Student: The target is a DUF2218 domain-containing protein from Alphaproteobacteria, with this sequence: MPASTARVATAHGRKYMTQVAKHWSHRFPELTYDENRADVPLPGGTLTITADETGLTLMLSASDAAGLKRMQGVVVEHLNRFAFRETLVYAWIED

The starting design is a 64-residue minibinder: SDEEEEEALMKKNARELAKKKGLDPEDVLKKIMETIEESYKEDWKDGTPEERLYIIRNVKALLQ

Here is the predicted structure of the unmutated complex.
Amino acid sequence: MPASTARVATAHGRKYMTQVAKHWSHRFPELTYDENRADVPLPGGTLTITADETGLTLMLSASDAAGLKRMQGVVVEHLNRFAFRETLVYAWIED
Amino acid sequence: SDEEEEEALMKKNARELAKKKGLDPEDVLKKIMETIEESYKEDWKDGTPEERLYIIRNVKALLQ
């Protein structure tokens, strides 16, 4: 099963994670989150976000490689909308 | 100087765009303001008028 991980450096990781989790909770009712972690079931795969004082860890898995790439784009797009005061750098590593 | 006028103009533009798309402008604006309260509350509360305009634009993109 294709999987990838990105570490994102930011002082505001918990804020951005909470913002995106709240937004997606309306669309994905089985989404769960707390101040340090979000478990996000997405169409075609799974996103897990963990947050700490230095940033975010984004962990994706998908049913195929094309789906994994699409999910990466969706995650980046949504996080960037909340992180509008800074530029986040996503260094995706294939697992 | 005219932060409140800029915010009102952005809300007016959002209503006009909704009309162009055949949507009810007041329902669209209501959903935008609800999303701001839920997802951008602190960013909005502390935001400059320019930042509030960016928030509205980002919320419109999120709702699409």
């Amino acid at each position: 099963m294709p999987a990838s991980t990105a570490r994102v450096a930011t002082a505001h990781g918990r804020k951005y994670m909470t913002q995106v989790a709240k937004h997606w909770s309306h669309r994905f009712p089985e989404l769960t989150y707390d101040e340090n972690r979000a478990d996000v079931p997405l169409p075609g795969g799974t996103l897990t976000i963990t947050a700490d004082e230095t940033g975010l860890t984004l962990m994706l898995s998908a049913s195929d490689a094309a789906g994994l790439k699409r999910m990466q784009g969706v995650v980046v797009e949504h996080l960037n909308r909340f992180a509008f005061r800074e530029t986040l750098v996503y260094a995706w590593i294939e697992d | 100087s005219d932060e409140e006028e800029e915010e009102a103009l952005m809300k007016k533009n959002a209503r006009e765009l909704a009309k162009k798309k055949g949507l009810d402008p007041e329902d669209v604006l209501k959903k935008i303001m609800e999303t701001i309260e839920e997802s951008y509350k602190e960013d909005w509360k502390d935001g400059t008028p320019e930042e509030r305009l960016y928030i509205i634009r980002n919320v419109k993109a999120l709702l699409q």

Where do they meet?

Tutor: The site includes the target's helical residues K15, Q19, K22, H23, H26, H78, R81 and F82, and its loop residues F84 and R85. On binder helix 2, E38 meets H26, S39 meets Q19, Y40 rests on F82 and F84, and D43 forms salt bridges with K15 and R85. On binder helix 3, E51 pairs with R85, I55 touches F84, and N58, A61 and L62 gather around R81. Every structure and outcome here is predicted, and none is measured.

Student: The first round is S39Y. Is binding preserved?

Tutor: Yes, it is predicted to be essentially preserved, so the start remains the best design so far. Tyrosine keeps serine's backbone hydrogen bond to target Q19, lies against K22 and H23, and hydrogen-bonds to H26. Elsewhere, binder E38 gains contact with target K22, while binder L62 loses target H78. Added contacts need not make a better design.

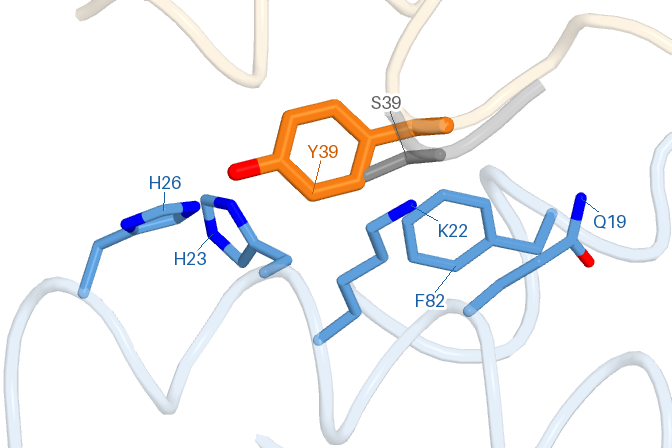
S39Y is shown with the old side chain gray, the new one orange, and target Q19, K22, H23, H26 and F82 blue. Here and below, any dashes link polar atoms that lie close in one sampled model; the discussion ignores those that don't recur across predictions.

Student: Is the variant with E51D and N58S a stronger or weaker binder?

Tutor: Far weaker, by prediction. On helix 3, E51 reaches target F84 and R85, and N58 rests on R81. With both shortened, the binder has no reliable placement. Lost reach is a plausible cause, but neither substitution can be blamed alone.

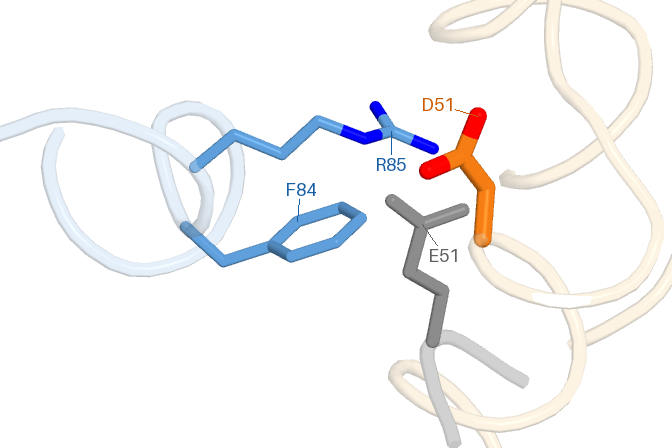
E51D is overlaid on the earlier design's pose, beside target F84 and R85.

Student: What does M33K do to target engagement?

Tutor: Much stronger engagement is predicted, making this the best design so far, and K33 carries forward. Neither methionine nor lysine at this helix 2 position touches the target steadily, so its contacts don't explain the gain.

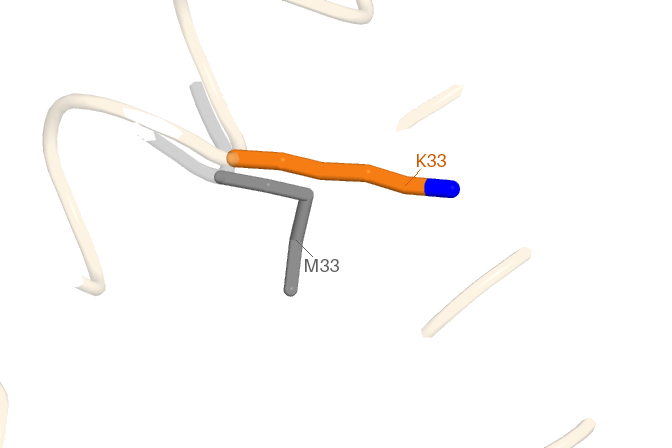
M33K is shown with no target residue near enough to draw.

Student: Does E51I hurt binding?

Tutor: Yes, it hurts predicted binding badly. Glutamate lies against target F84 and forms a salt bridge with R85, whereas the isoleucine variant finds no convincing position. A branched hydrocarbon offers arginine no polar partner, which may be the problem.

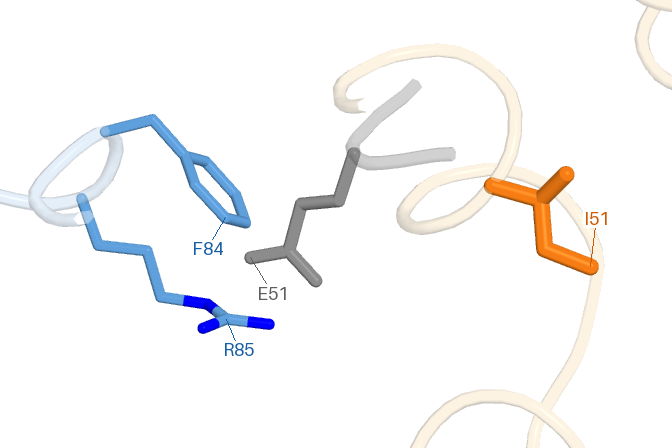
E51I is laid onto the earlier pose, near target F84 and R85.

Student: Does binding hold up with A61E?

Tutor: Yes, modelled binding is about the same, and A61 stays. Both side chains rest against target R81 from helix 3. Glutamate could in principle form a salt bridge with that arginine, but none appears.

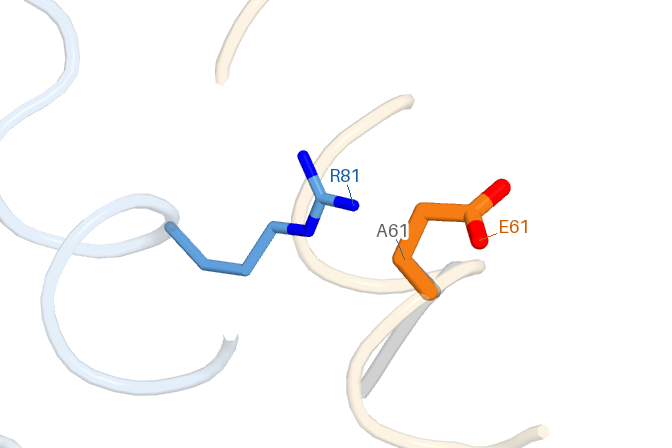
A61E is shown next to target R81.

Student: Are S39Q and N58I together stronger or weaker than the best design so far?

Tutor: Much weaker, in the prediction. Glutamine keeps the backbone bond to target Q19 but touches K22 and H23 instead of F82, which S39 contacts in the current design. Isoleucine touches target R81 and F84, but lacks the hydrogen bond N58 now makes to the R81 backbone. Binder E38 and A61 also lose packing. Any of these losses could matter, and this round doesn't separate the substitutions.

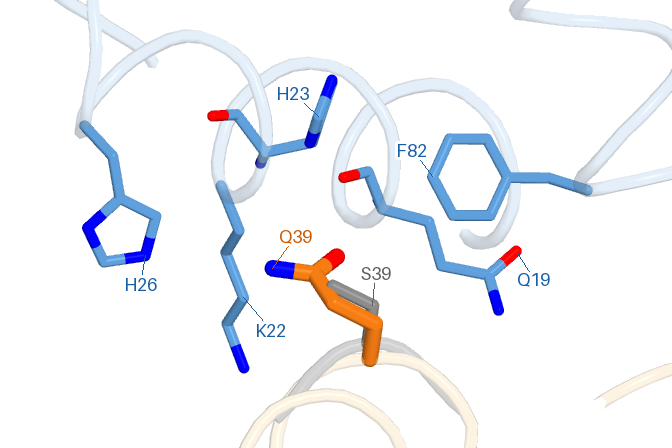
S39Q appears among target Q19, K22, H23, H26 and F82.

Student: What should I expect from D43R?

Tutor: Expect far weaker engagement. From helix 2, aspartate bridges to target K15 and R85, hydrogen-bonds to Q19 and lies against F84. With arginine, no dependable complex emerges, probably because a long, positive side chain is unwelcome between two positive partners.

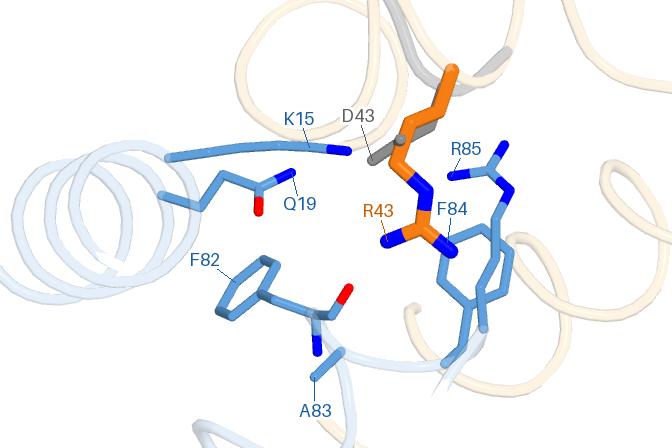
D43R is superimposed on the earlier pose, with target K15, Q19, F84 and R85 among the residues drawn.

Student: Does combining E51P with A61L hurt?

Tutor: Yes, computed binding drops steeply, and the binder's position becomes uncertain. Proline removes the charge that pairs with target R85 and tends to disrupt helices. That makes it a likelier culprit than replacing the alanine beside target R81, though this round alone can't establish it.

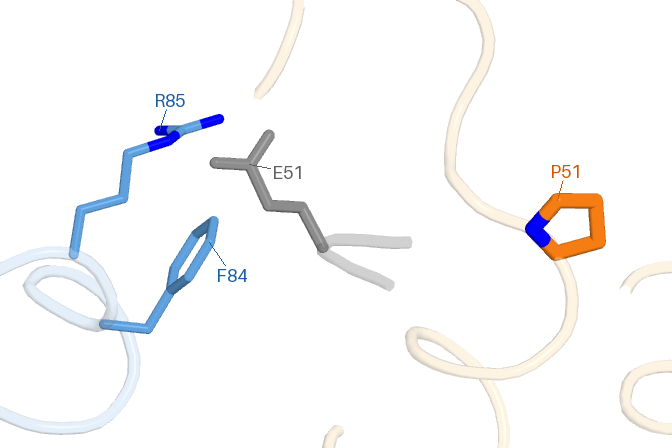
E51P is set onto the earlier pose, alongside target F84 and R85.

Student: Is binding preserved with Y54R and I55W?

Tutor: No, it is predicted to be greatly reduced. Y54 and I55, neighbours on helix 3, both lean on target F84, and the variant cannot be placed with confidence. Arginine brings positive charge toward an already positive site, and tryptophan may be too bulky. Either or both could be responsible.

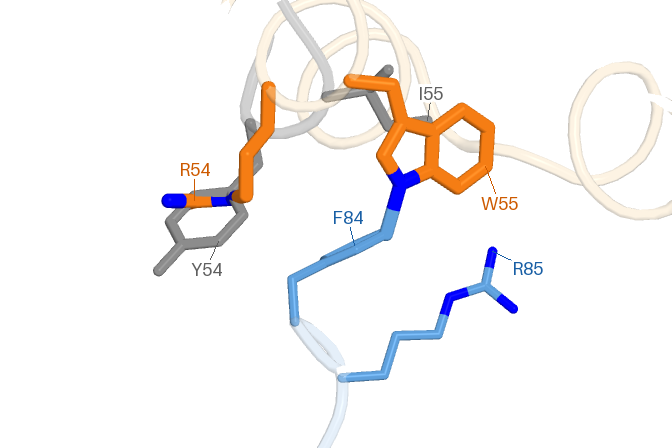
Y54R and I55W are shown with target F84 and R85.

Student: Is the S39L variant stronger or weaker?

Tutor: Far stronger, by prediction, so L39 joins K33 in the best design so far. Leucine retains serine's backbone bond to target Q19 and its contact with F82, and adds packing against K22 and H23. Binder E51 also gains packing on target R85. Leucine probably suits the surface formed by the two rings and the hydrocarbon stretch of lysine.

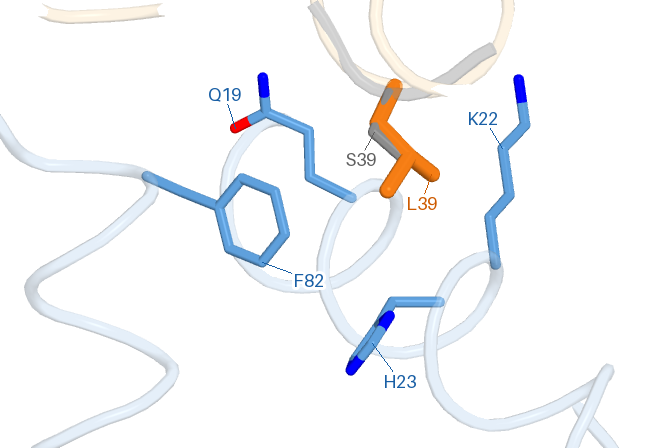
S39L is shown among target Q19, K22, H23 and F82.

Student: What is the consequence of Y54T with A61G?

Tutor: Stronger engagement is predicted, though the gain is less than leucine's, and both carry forward. Threonine keeps tyrosine's contact with target F84, while glycine only grazes R81, where alanine rests against it. These contacts don't account for the improvement, and the credit belongs to the pair.

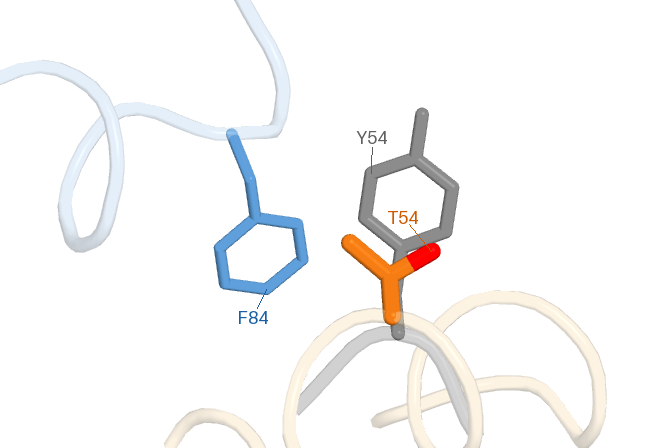
Y54T is shown beside target F84.

Student: Does D43K hurt binding?

Tutor: Yes, predicted binding suffers severely. Aspartate's links to target K15, Q19, F84 and R85 vanish, lysine makes no lasting contact, and the binder sits differently. As with arginine, charge repulsion is a reasonable inference.

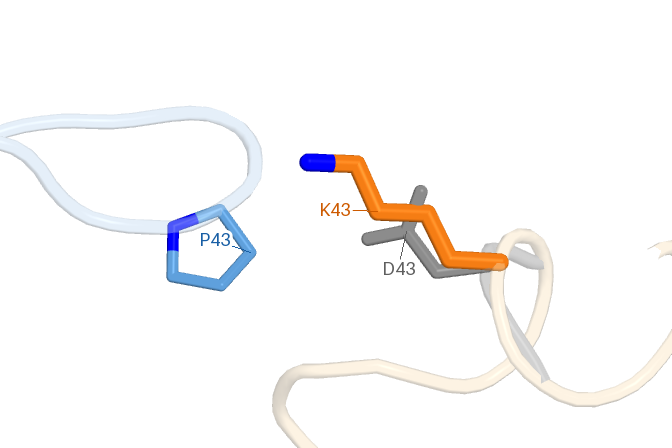
D43K is shown near target P43, with the old binder laid onto the new pose.

Student: Is binding preserved in the E51Q variant?

Tutor: Yes, essentially preserved in the prediction, though E51 stays. Glutamine still touches target F84 and replaces the salt bridge to R85 with a hydrogen bond. So the charge seems dispensable in this design. Length and a polar tip may be what counts, since aspartate, isoleucine and proline each lack one or both, although those rounds use earlier designs and only isoleucine comes alone.

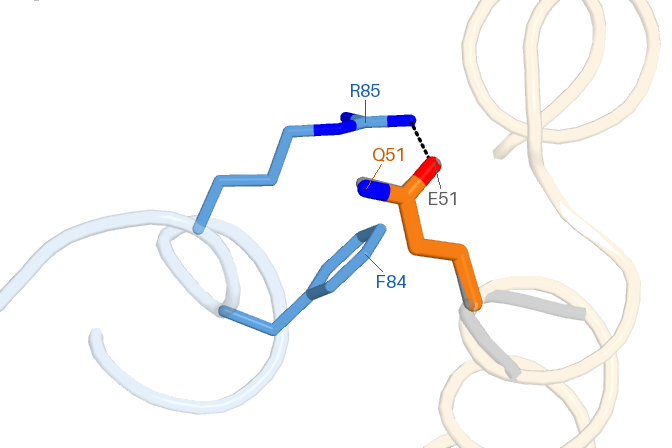
E51Q appears with target F84 and R85.

Student: Is L39Y stronger or weaker than the best design so far?

Tutor: Much weaker, as modelled. Tyrosine keeps the contacts with target Q19, K22 and H23 and adds a hydrogen bond to H26, but loses F82. Binder E38 also shifts its packing from target H26 to K22. Tyrosine only matches serine in the first round, so leucine's advantage may lie in reaching K22, H23 and F82 together.

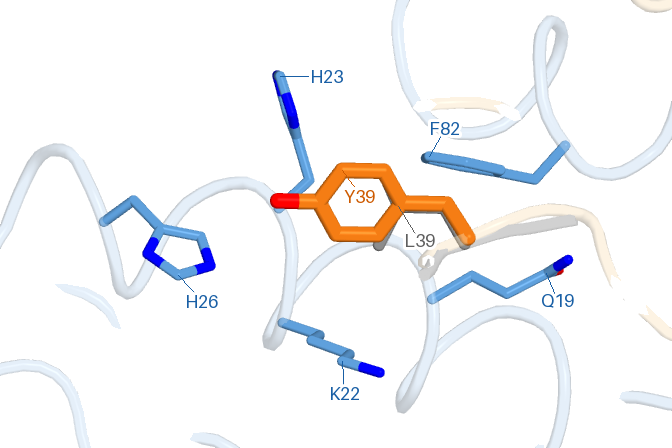
L39Y is shown amid target Q19, K22, H23, H26 and F82.

Student: What is the prediction for L53K?

Tutor: Probably no change in engagement, and L53 is retained. Neither residue at this helix 3 position has a steady contact with the target, which fits the flat prediction.

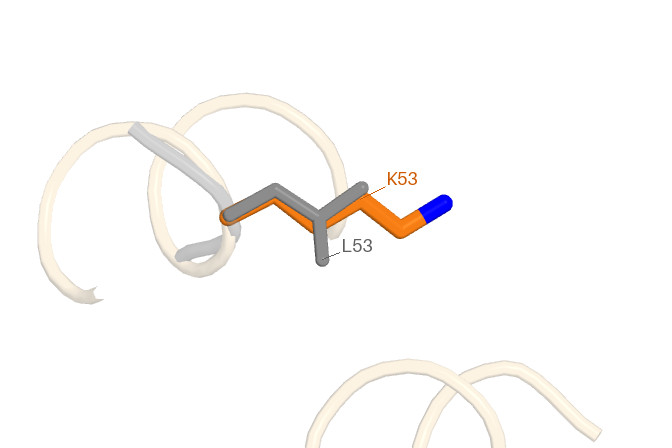
L53K is shown without target residues, as none lies close enough.

Student: Does G61E hurt?

Tutor: No, expected binding is essentially unchanged, and G61 stays. Glutamate restores packing against target R81, which glycine scarcely reaches, but it brings no evident benefit, just as when it replaces alanine.

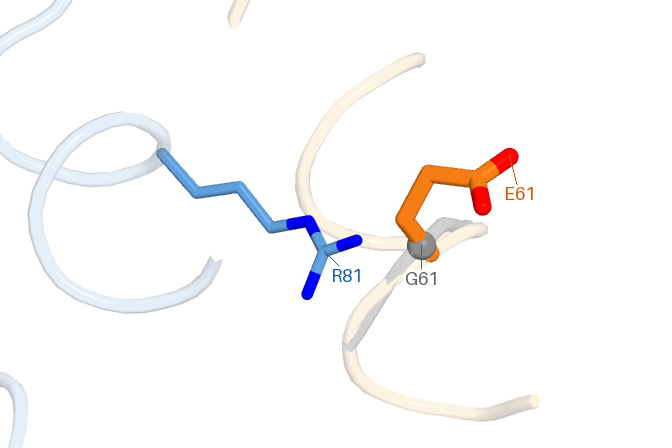
G61E is shown beside target R81.

Student: Is binding preserved with D2E and G61L?

Tutor: Yes, computed binding is about level, and neither is adopted. Position 2, on helix 1, makes no steady target contact with either acid. Leucine settles against target R81, where glycine hardly touches. Its tolerance here adds to the suspicion that proline causes the loss in the round with E51P and A61L.

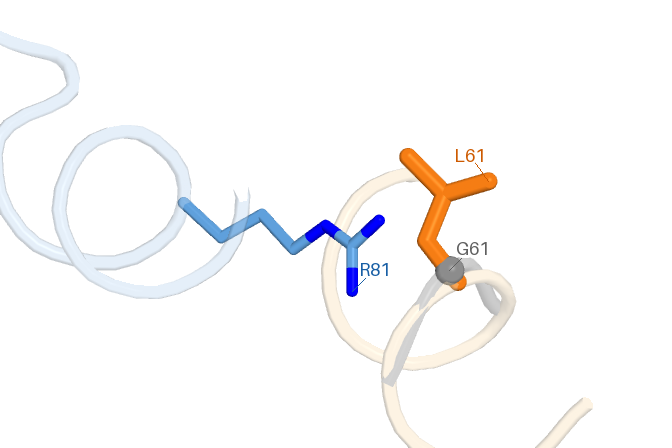
G61L appears next to target R81.

Student: Is the G61Q variant stronger or weaker?

Tutor: Neither, it is predicted to be on par with the best design so far, which keeps glycine. Glutamine also turns a glancing contact with target R81 into packing, and again filling that space seems to matter little.

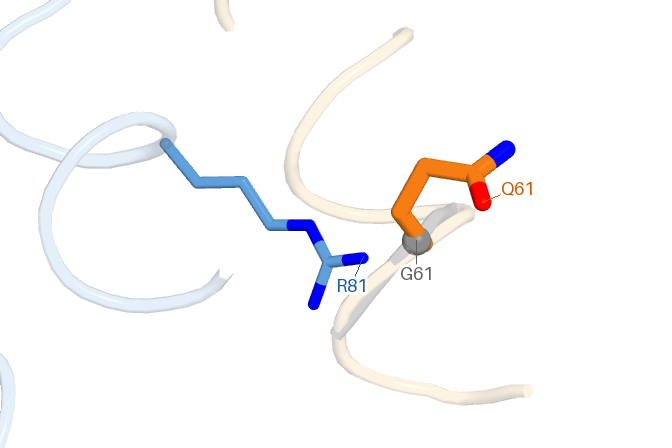
G61Q is shown with target R81.

Student: Which design is best overall?

Tutor: The one carrying M33K, S39L, Y54T and A61G. It is predicted to bind far better than the start, with a confidently modelled interface. Its sequence is: SDEEEEEALMKKNARELAKKKGLDPEDVLKKIKETIEELYKEDWKDGTPEERLTIIRNVKGLLQ

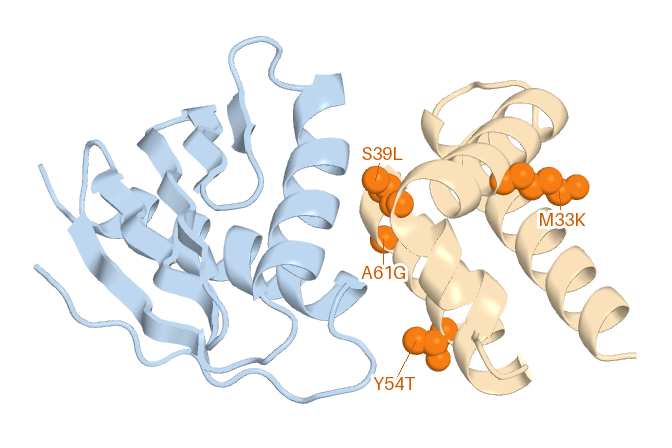
The whole final complex is shown with the target pale blue, the binder pale orange, and side chains that differ from the start as orange spheres.

Student: So what does this target want from a binder?

Tutor: The predictions favor acidic or polar partners for the target's K15 and R85, and close packing around its F82 and F84. On binder helix 2, that means aspartate at 43 and leucine at 39, a medium-sized hydrophobic side chain that spans target K22, H23 and F82. On helix 3, position 51 does best with a long side chain that can bond to target R85, either glutamate or glutamine.

The favored design also sets T54 and I55 against target F84 and bonds N58 to the backbone of target R81, though the evidence for these comes from paired substitutions. Binder E38, Y40 and L62 complete the interface but are never varied, so their preferences are unknown. Lysine is favored over methionine at 33 for reasons its contacts don't reveal, and position 61 accepts small, polar and hydrophobic residues alike.

The predictions argue against positive charge at 43, isoleucine or probably proline at 51, and tyrosine in place of leucine at 39. They also disfavor shortening 51 and 58 together, pairing Q39 with I58, and combining R54 with W55 beside the target's F84.